The target is a bacterial Imm33-like domain-containing protein.

Target sequence: MGIKNEQIIICKKYNTEIYPVSDVSKIGVAENVKQTGLYPINGLRHRPKGDTNGWYIWAGENFSYDKNFFLPLHTFHLQIWRPEIIPFLTLPPGYRFLIGENGYEDVWFDELLLNDN

Starting minibinder sequence: NNFGIPEELMFKIVIGALIRHISNLKKMAAESGDPKDLIKEVKRLEKILAKAQKEYAKFLKEEAKKQ

Predicted structure:
């Protein structure tokens, strides 16, 4: 999967570099992301490790600290589940996003994500 | 699970996101001519934030017992 125009637009909007995501890389995705209409959608990008691309994504306001809350998913599945996430996936490690209802979006850098361990 | 984010970091991440989201909505409400829905959402999120902060405090107490 190449870089999409919508991803270029988001990176330009927030003055970031473009950090691609391989189609075969893994994203940590909470099951509730699959639920259409559940907001807000949160994403954060840690440093990639092994076959992961560093992304962790969840939906709603209820967060579980259960070890099974995030499940591995190949990136192309998100296009089917929640395509509104795709524009943000080329943000660099250290970045976070929040997608709300009615076109709400927020993108910011959080240096805590780059402190491995 | 398999993704290795420390649990304490995830608490900080979730709480920080809620604080930031609430702050942004309050700012939007202050600039809105009809802020009723934004204020309702802020109050809803503040309850969720309070719950998350209590859970984080409980987590920290449990971690302090591990020596």
């Amino acid at each position: 999967m190449g870089i999409k125009n919508e991803q270029i637009i988001i990176c330009k909007k927030y003055n970031t570099e473009i950090y691609p995501v391989s189609d075969v890389s893994k994203i940590g995705v909470a099951e509730n992301v699959k639920q259409t209409g559940l907001y807000p959608i949160n994403g954060l990008r840690h440093r990639p490790k092994g076959d992961t691309n560093g992304w962790y994504i969840w939906a709603g306001e209820n967060f579980s600290y259960d070890k099974n809350f995030f499940l591995p998913l190949h990136t192309f599945h998100l296009q089917i589940w929640r395509p509104e996430i795709i524009p943000f996936l080329t943000l660099p490690p250290g970045y976070r996003f929040l997608i709300g209802e009615n076109g709400y979006e927020d993108v910011w850098f959080d240096e805590l994500l780059l402190n491995d361990n | 699970n398999n993704f290795g984010i420390p649990e304490e970091l995830m608490f900080k991440i979730v709480i920080g996101a809620l604080i930031r989201h609430i702050s942004n909505l309050k700012k939007m409400a202050a600039e809105s001519g009809d802020p009723k829905d934004l204020i309702k959402e802020v109050k809803r999120l503040e309850k969720i934030l309070a719950k998350a902060q209590k859970e984080y405090a409980k987590f920290l107490k449990e971690e302090a017992k591990k020596q």

All structures, and all judgments of whether a change strengthens, weakens or preserves binding, are computed rather than measured.

Trial 1 makes the substitutions F3T, E7I and R20H in the starting binder, the first parent. F3, in the N-terminal loop, lies against target I27, G28, T52, Y56 and P72. On helix 1, E7 touches target Y65, while R20 forms a salt bridge with target D106 and rests on W108. Computed scoring places the trio below the parent. No reliable pose emerges; losing the ring or the salt bridge could be responsible, but the effects cannot be separated.

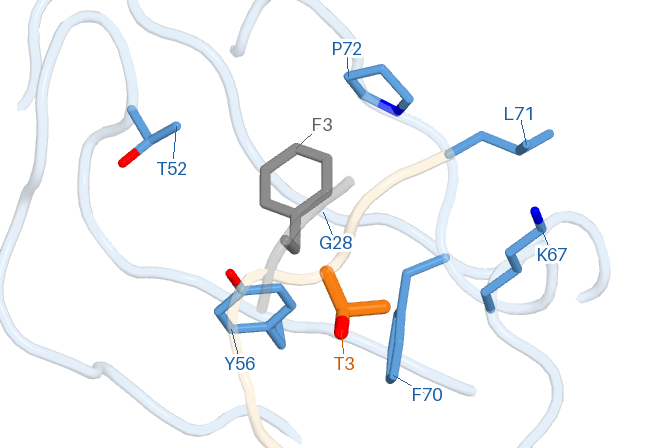
F3T near target Y56 and P72, with the old side chain gray, the new one orange and target residues blue. Each close-up shows one of several predicted models, with close polar atoms joined by dashes; only those that persist from model to model count as bonds in the text.

Trial 2 tests N24Y on helix 1, where the asparagine hydrogen-bonds to target Y104 and D106. In the prediction, it appears to compromise binding. The variant cannot be placed confidently; a bulky ring probably cannot reproduce the small amide's bonds.

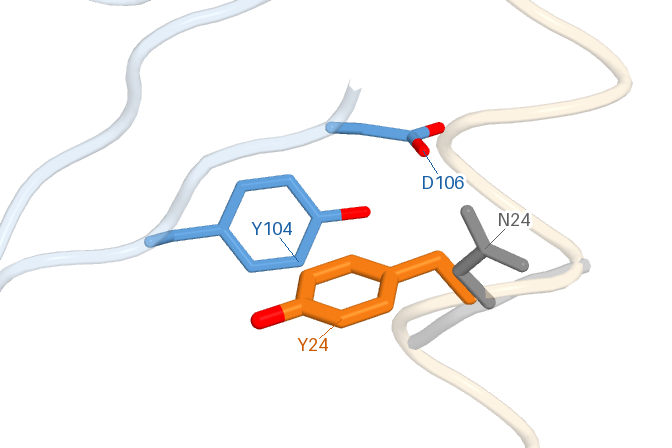
N24Y laid onto the parent's pose, beside target Y104 and D106.

Trial 3, H21E, replaces a helix 1 histidine nestled against target P40, L98 and Y104. With glutamate present, the binder's hold is predicted to loosen greatly. Its placement is uncertain, but a carboxylate likely suits this largely nonpolar patch poorly.

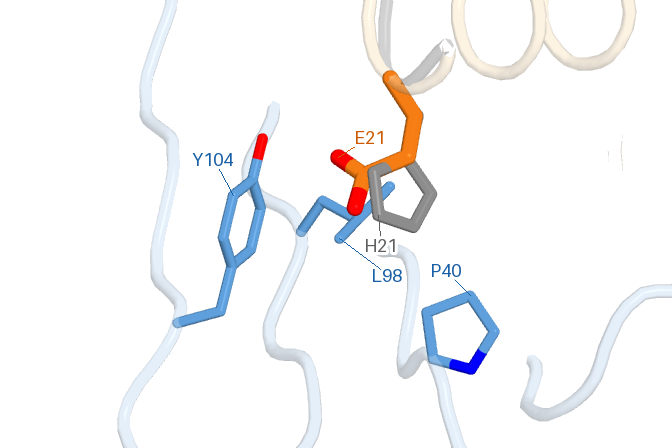
H21E laid onto the parent's pose, among target P40, L98 and Y104.

Trial 4, R20V, changes only the arginine that meets target D106 and W108. The modelled association seems to deteriorate sharply. No dependable structure results; valine presumably lacks both the charge to pair with the aspartate and the reach to cover the indole.

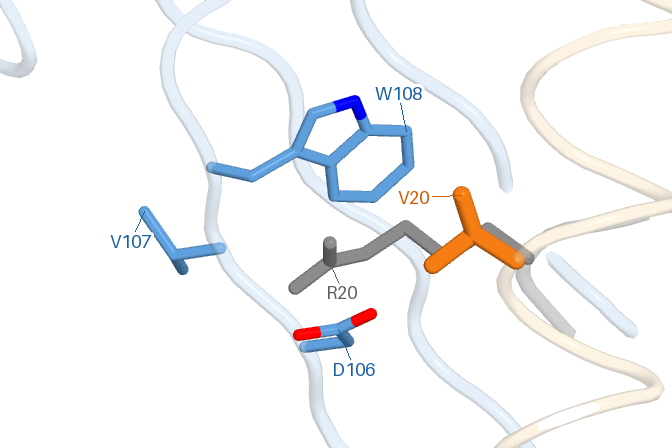
R20V laid onto the parent's pose, near target D106 and W108.

Trial 5 introduces I5D in the binder's loop, where isoleucine leans on target H46 and Y56. The complex is expected to be far less stable. The new contacts are unresolved, though stripping water from a charge at a hydrophobic contact is a plausible cost.

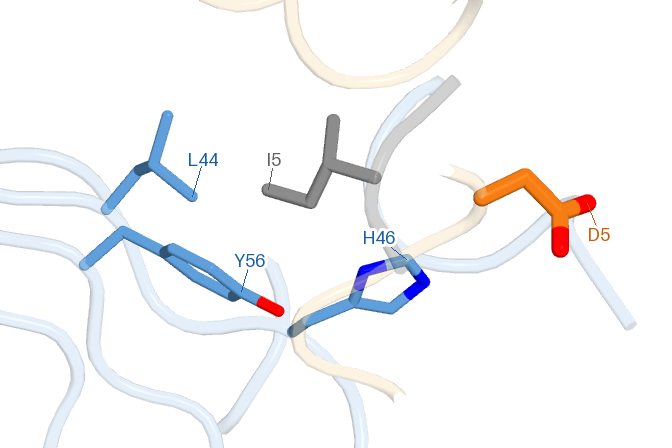
I5D with target L44, H46 and Y56.

Trial 6 makes I13L on helix 1. The isoleucine touches target L44, R96 and L113, with a backbone hydrogen bond to R96. Computed scoring puts the variant far above the parent, and it becomes the new parent. L13 keeps the backbone bond and trades target L44 for L112. Binder A17 and L25 gain target W108 and Y104 respectively, while H21 leaves target P40. Leucine, unbranched at its beta carbon, may sit better in the helix and let it settle against the target.

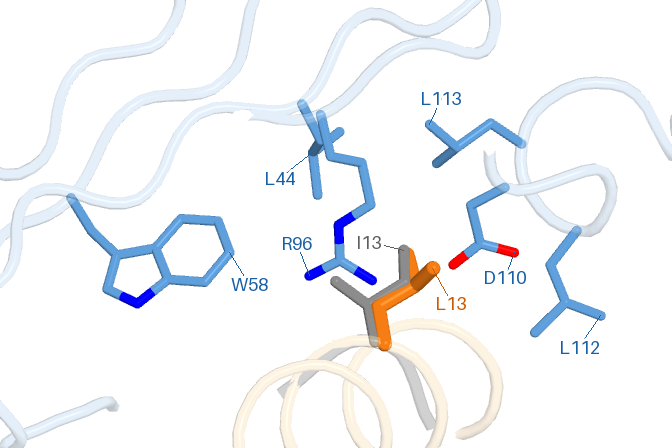
I13L among target L44, R96, L112 and L113.

Trial 7, L13E, replaces that leucine against target R96, L112 and L113. By the calculation it appears about neutral, and leucine stays. E13 touches target L44 and L113, keeps the backbone bond and hydrogen-bonds to target H46. That bond may offset the cost of the charge. Glutamate also lacks beta branching, suggesting that shape matters more here than hydrophobicity.

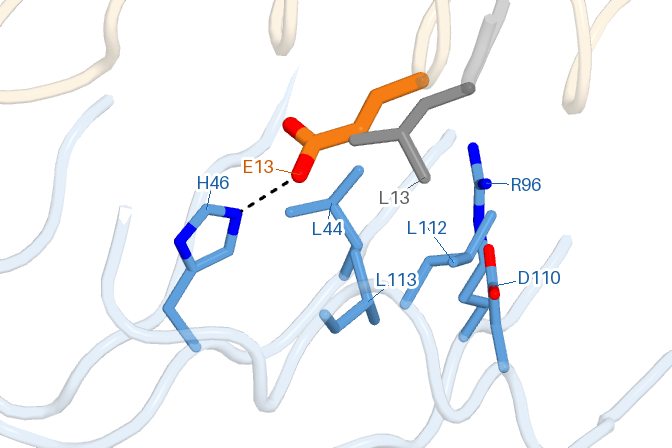
L13E among target L44, H46, R96 and L113.

Trial 8 combines F11D, L18Y and L45Q. On helix 1, F11 rests on target Y65 and L18 has no consistent partner; L45, on helix 2, grazes target E61. With all three present, the hold is predicted to loosen greatly. D11 still meets Y65, Y18 and Q45 reach target P40, and Y18 hydrogen-bonds to the backbone of target G60. Binder E7 and M10 lose Y65, however. Poorer packing around that ring may outweigh the new bonds, though no substitution is isolated.

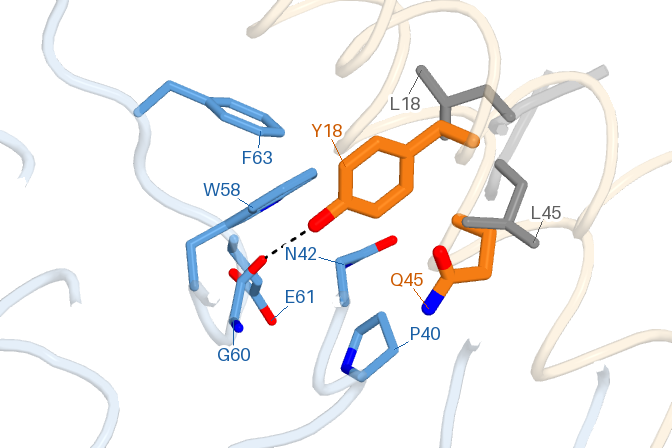
L18Y and L45Q near target P40, G60 and E61.

Trial 9 joins G4W, H21V and N24Y. G4, in the loop, only brushes target Y56; H21 contacts target L98 and Y104; N24 bonds to target Y104 and D106. The computed association seems to deteriorate severely, with no trustworthy pose. N24Y was unfavorable alone and probably contributes, while the share of the others is unknown.

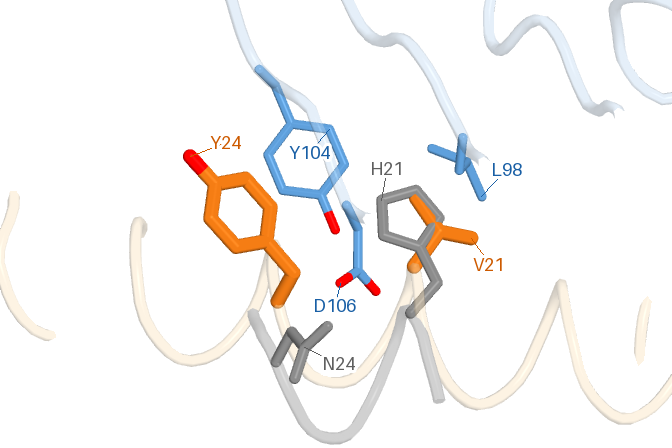
H21V and N24Y with target L98, Y104 and D106.

Trial 10 carries F3Y, R20G and R44I. F3 occupies the site around target Y56 and P72, while R20 and helix 2's R44 pair with target D106 and E61 respectively. If the binder acquires these, the complex is expected to be much less stable. Its geometry is undetermined, but removing both salt bridges and putting glycine in a helix are likely costs.

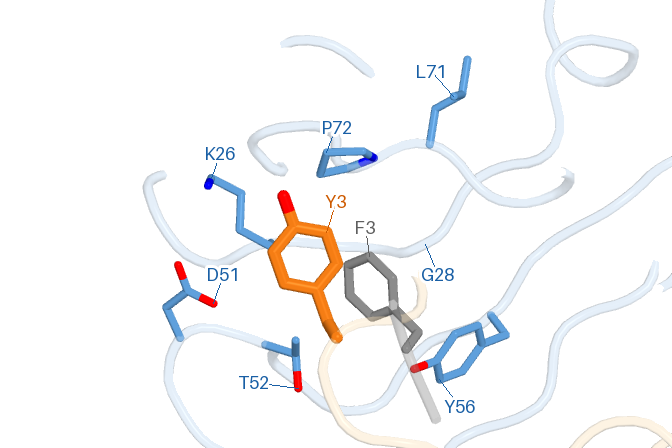
F3Y near target K26, D51, Y56 and P72.

Trial 11, E55L, alters a helix 2 glutamate in marginal contact with target Y65. Computed scoring ranks it below the parent. L55 finds no lasting partner, and binder L25 loses target Y104. These small changes do not clearly explain the result.

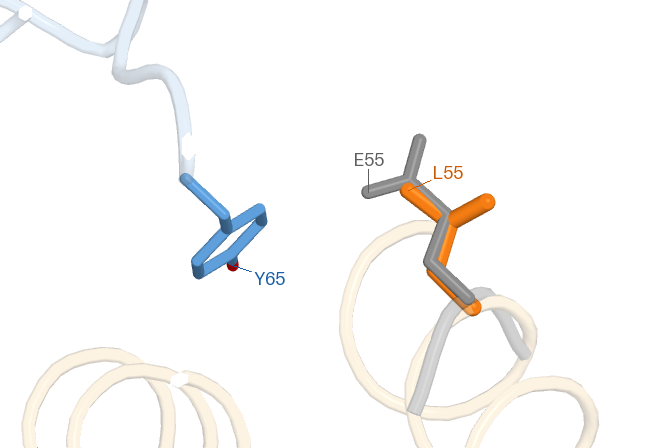
E55L with target Y65.

Trial 12 applies R20V to the parent carrying L13, where the arginine still engages target D106 and W108. In the prediction, it appears to compromise binding heavily. Again no pose is reliable, suggesting that the gain at position 13 cannot stand in for this arginine.

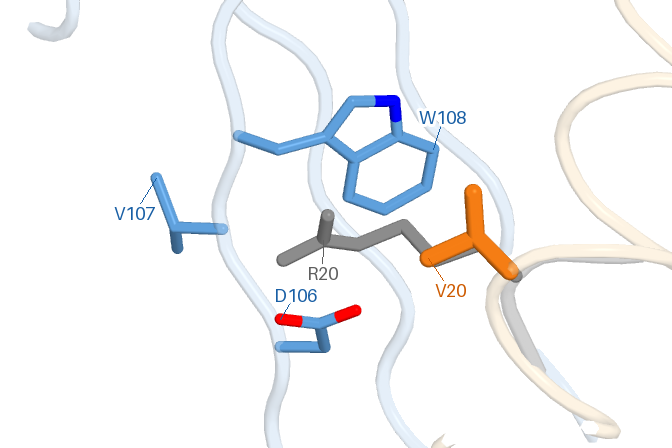
R20V laid onto the parent's pose, beside target D106, V107 and W108.

Trial 13, N24D, turns the amide bonded to target Y104 and D106 into a carboxylate. With it in place, the hold is predicted to slacken greatly. D24 still bonds to Y104 but no longer to D106, and binder E41 comes close to the like-charged target E101. Aspartate cannot donate the lost hydrogen bond and probably repels D106.

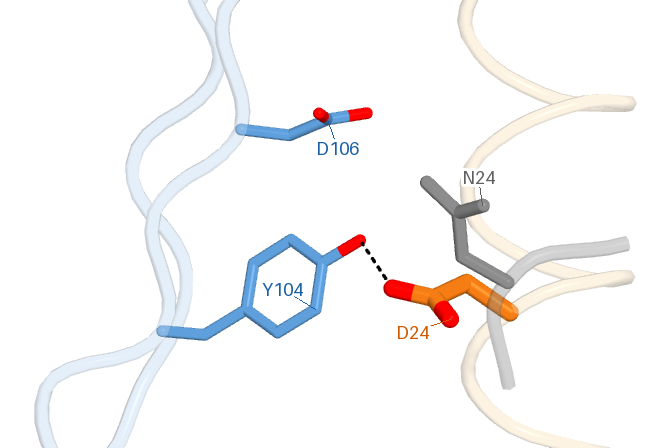
N24D beside target Y104 and D106.

Trial 14, F11H, exchanges the ring lying on target Y65. The modelled association seems to improve, and H11 joins L13 in the parent. Histidine keeps the packing and adds a hydrogen bond to Y65, while binder I5 gains a backbone bond to target Y56. A polar ring may suit tyrosine by offering both a flat face and a bonding partner.

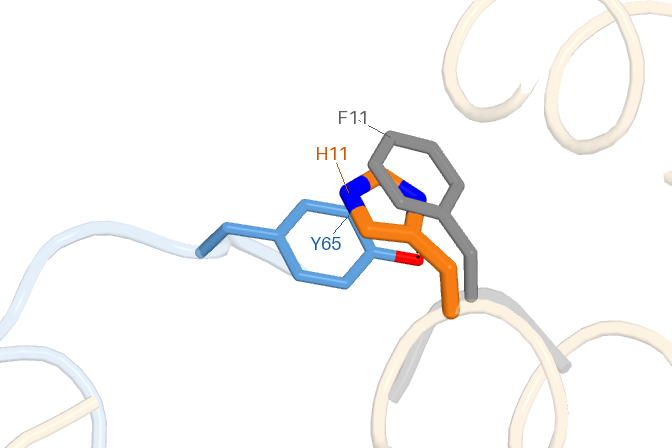
F11H beside target Y65.

Trial 15, N24L, puts a similarly sized nonpolar side chain in place of the amide bonded to target Y104 and D106. The complex is expected to be less stable. L24 touches D106 but makes neither hydrogen bond. Together with the tyrosine and aspartate variants, this points to a need for a compact, neutral hydrogen-bond donor.

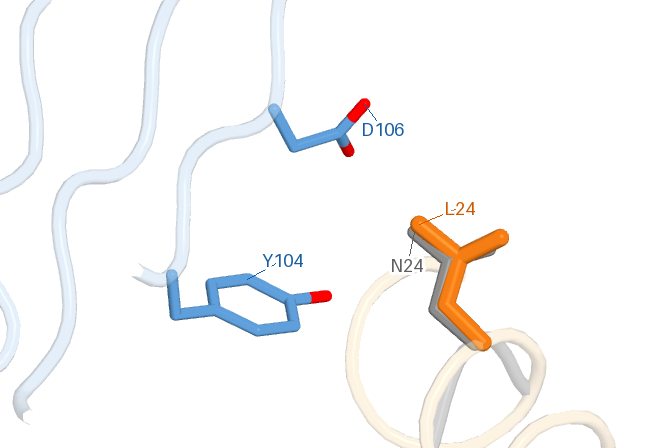
N24L beside target Y104 and D106.

Trial 16 combines G4N, V14I and E41S. G4 makes a backbone hydrogen bond to target Y56, V14 on helix 1 touches target F63, and E41 on helix 2 has no persistent contact. Computed scoring places the set above the parent, and all three are kept. N4 meets target K67, I14 spans target W58 and F63, and S41 stays free. Binder F3 and I5 gain target F70, although I5 gives up target H46 and its bond to Y56. Fuller aromatic packing, a reseated loop or less negative charge near target E61 could each help; none is tested alone.

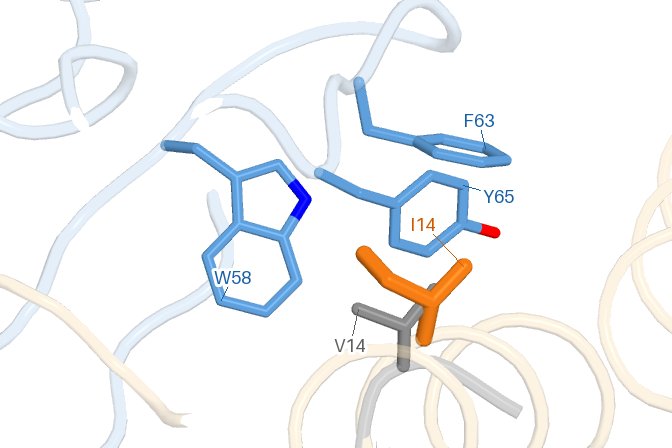
V14I with target W58, F63 and Y65.

Trial 17 makes F3Y, N4H and R44M. F3 is surrounded by target K26, I27, G28, T52, Y56, F70 and P72; N4 touches target K67; R44 pairs with target E61. By the calculation, the set appears to weaken binding. Y3 hydrogen-bonds to target D51 but loses I27, Y56 and F70, H4 stays on K67, and M44 has no steady partner. Reduced ring packing and the missing salt bridge are both plausible causes.

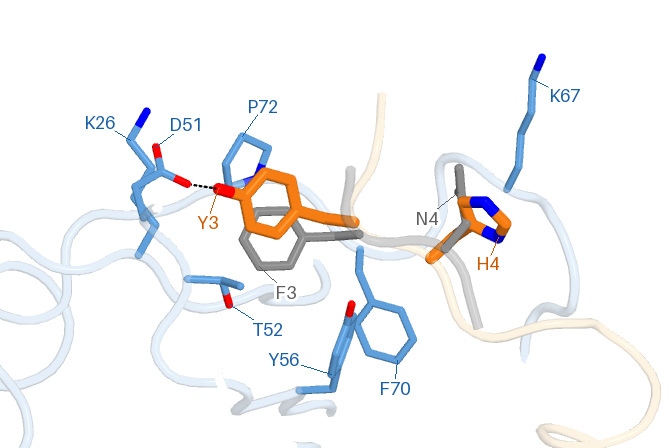
F3Y and N4H near target D51, Y56, K67 and F70.

The best design overall carries G4N, F11H, I13L, V14I and E41S. It is predicted to bind far better than the start, with a confidently modelled interface.

Final sequence: NNFNIPEELMHKLIIGALIRHISNLKKMAAESGDPKDLIKSVKRLEKILAKAQKEYAKFLKEEAKKQ

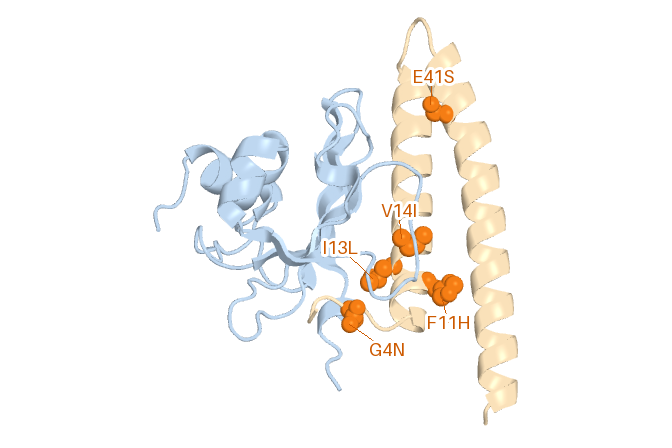
The final complex, with the target pale blue, the binder pale orange and side chains that differ from the start as orange spheres.

The predictions favor an interface carried by the binder's N-terminal loop and helix 1. The clearest preferences are hydrophobic I5 against target Y56, long and positive R20 at target D106 and W108, the H21 ring against target P40 and Y104, and the neutral N24 amide beside target D106. Position 13 does better with leucine or glutamate than with beta-branched isoleucine, and position 11 favors a polar ring on target Y65. Support for F3 in its broad site, I14 against target W58 and F63, and R44 opposite target E61 comes only from combined substitutions. The predictions disfavor acidic side chains at binder positions 5, 21 and 24, a short side chain at 20, a bulky or nonpolar one at 24, and leucine at 55.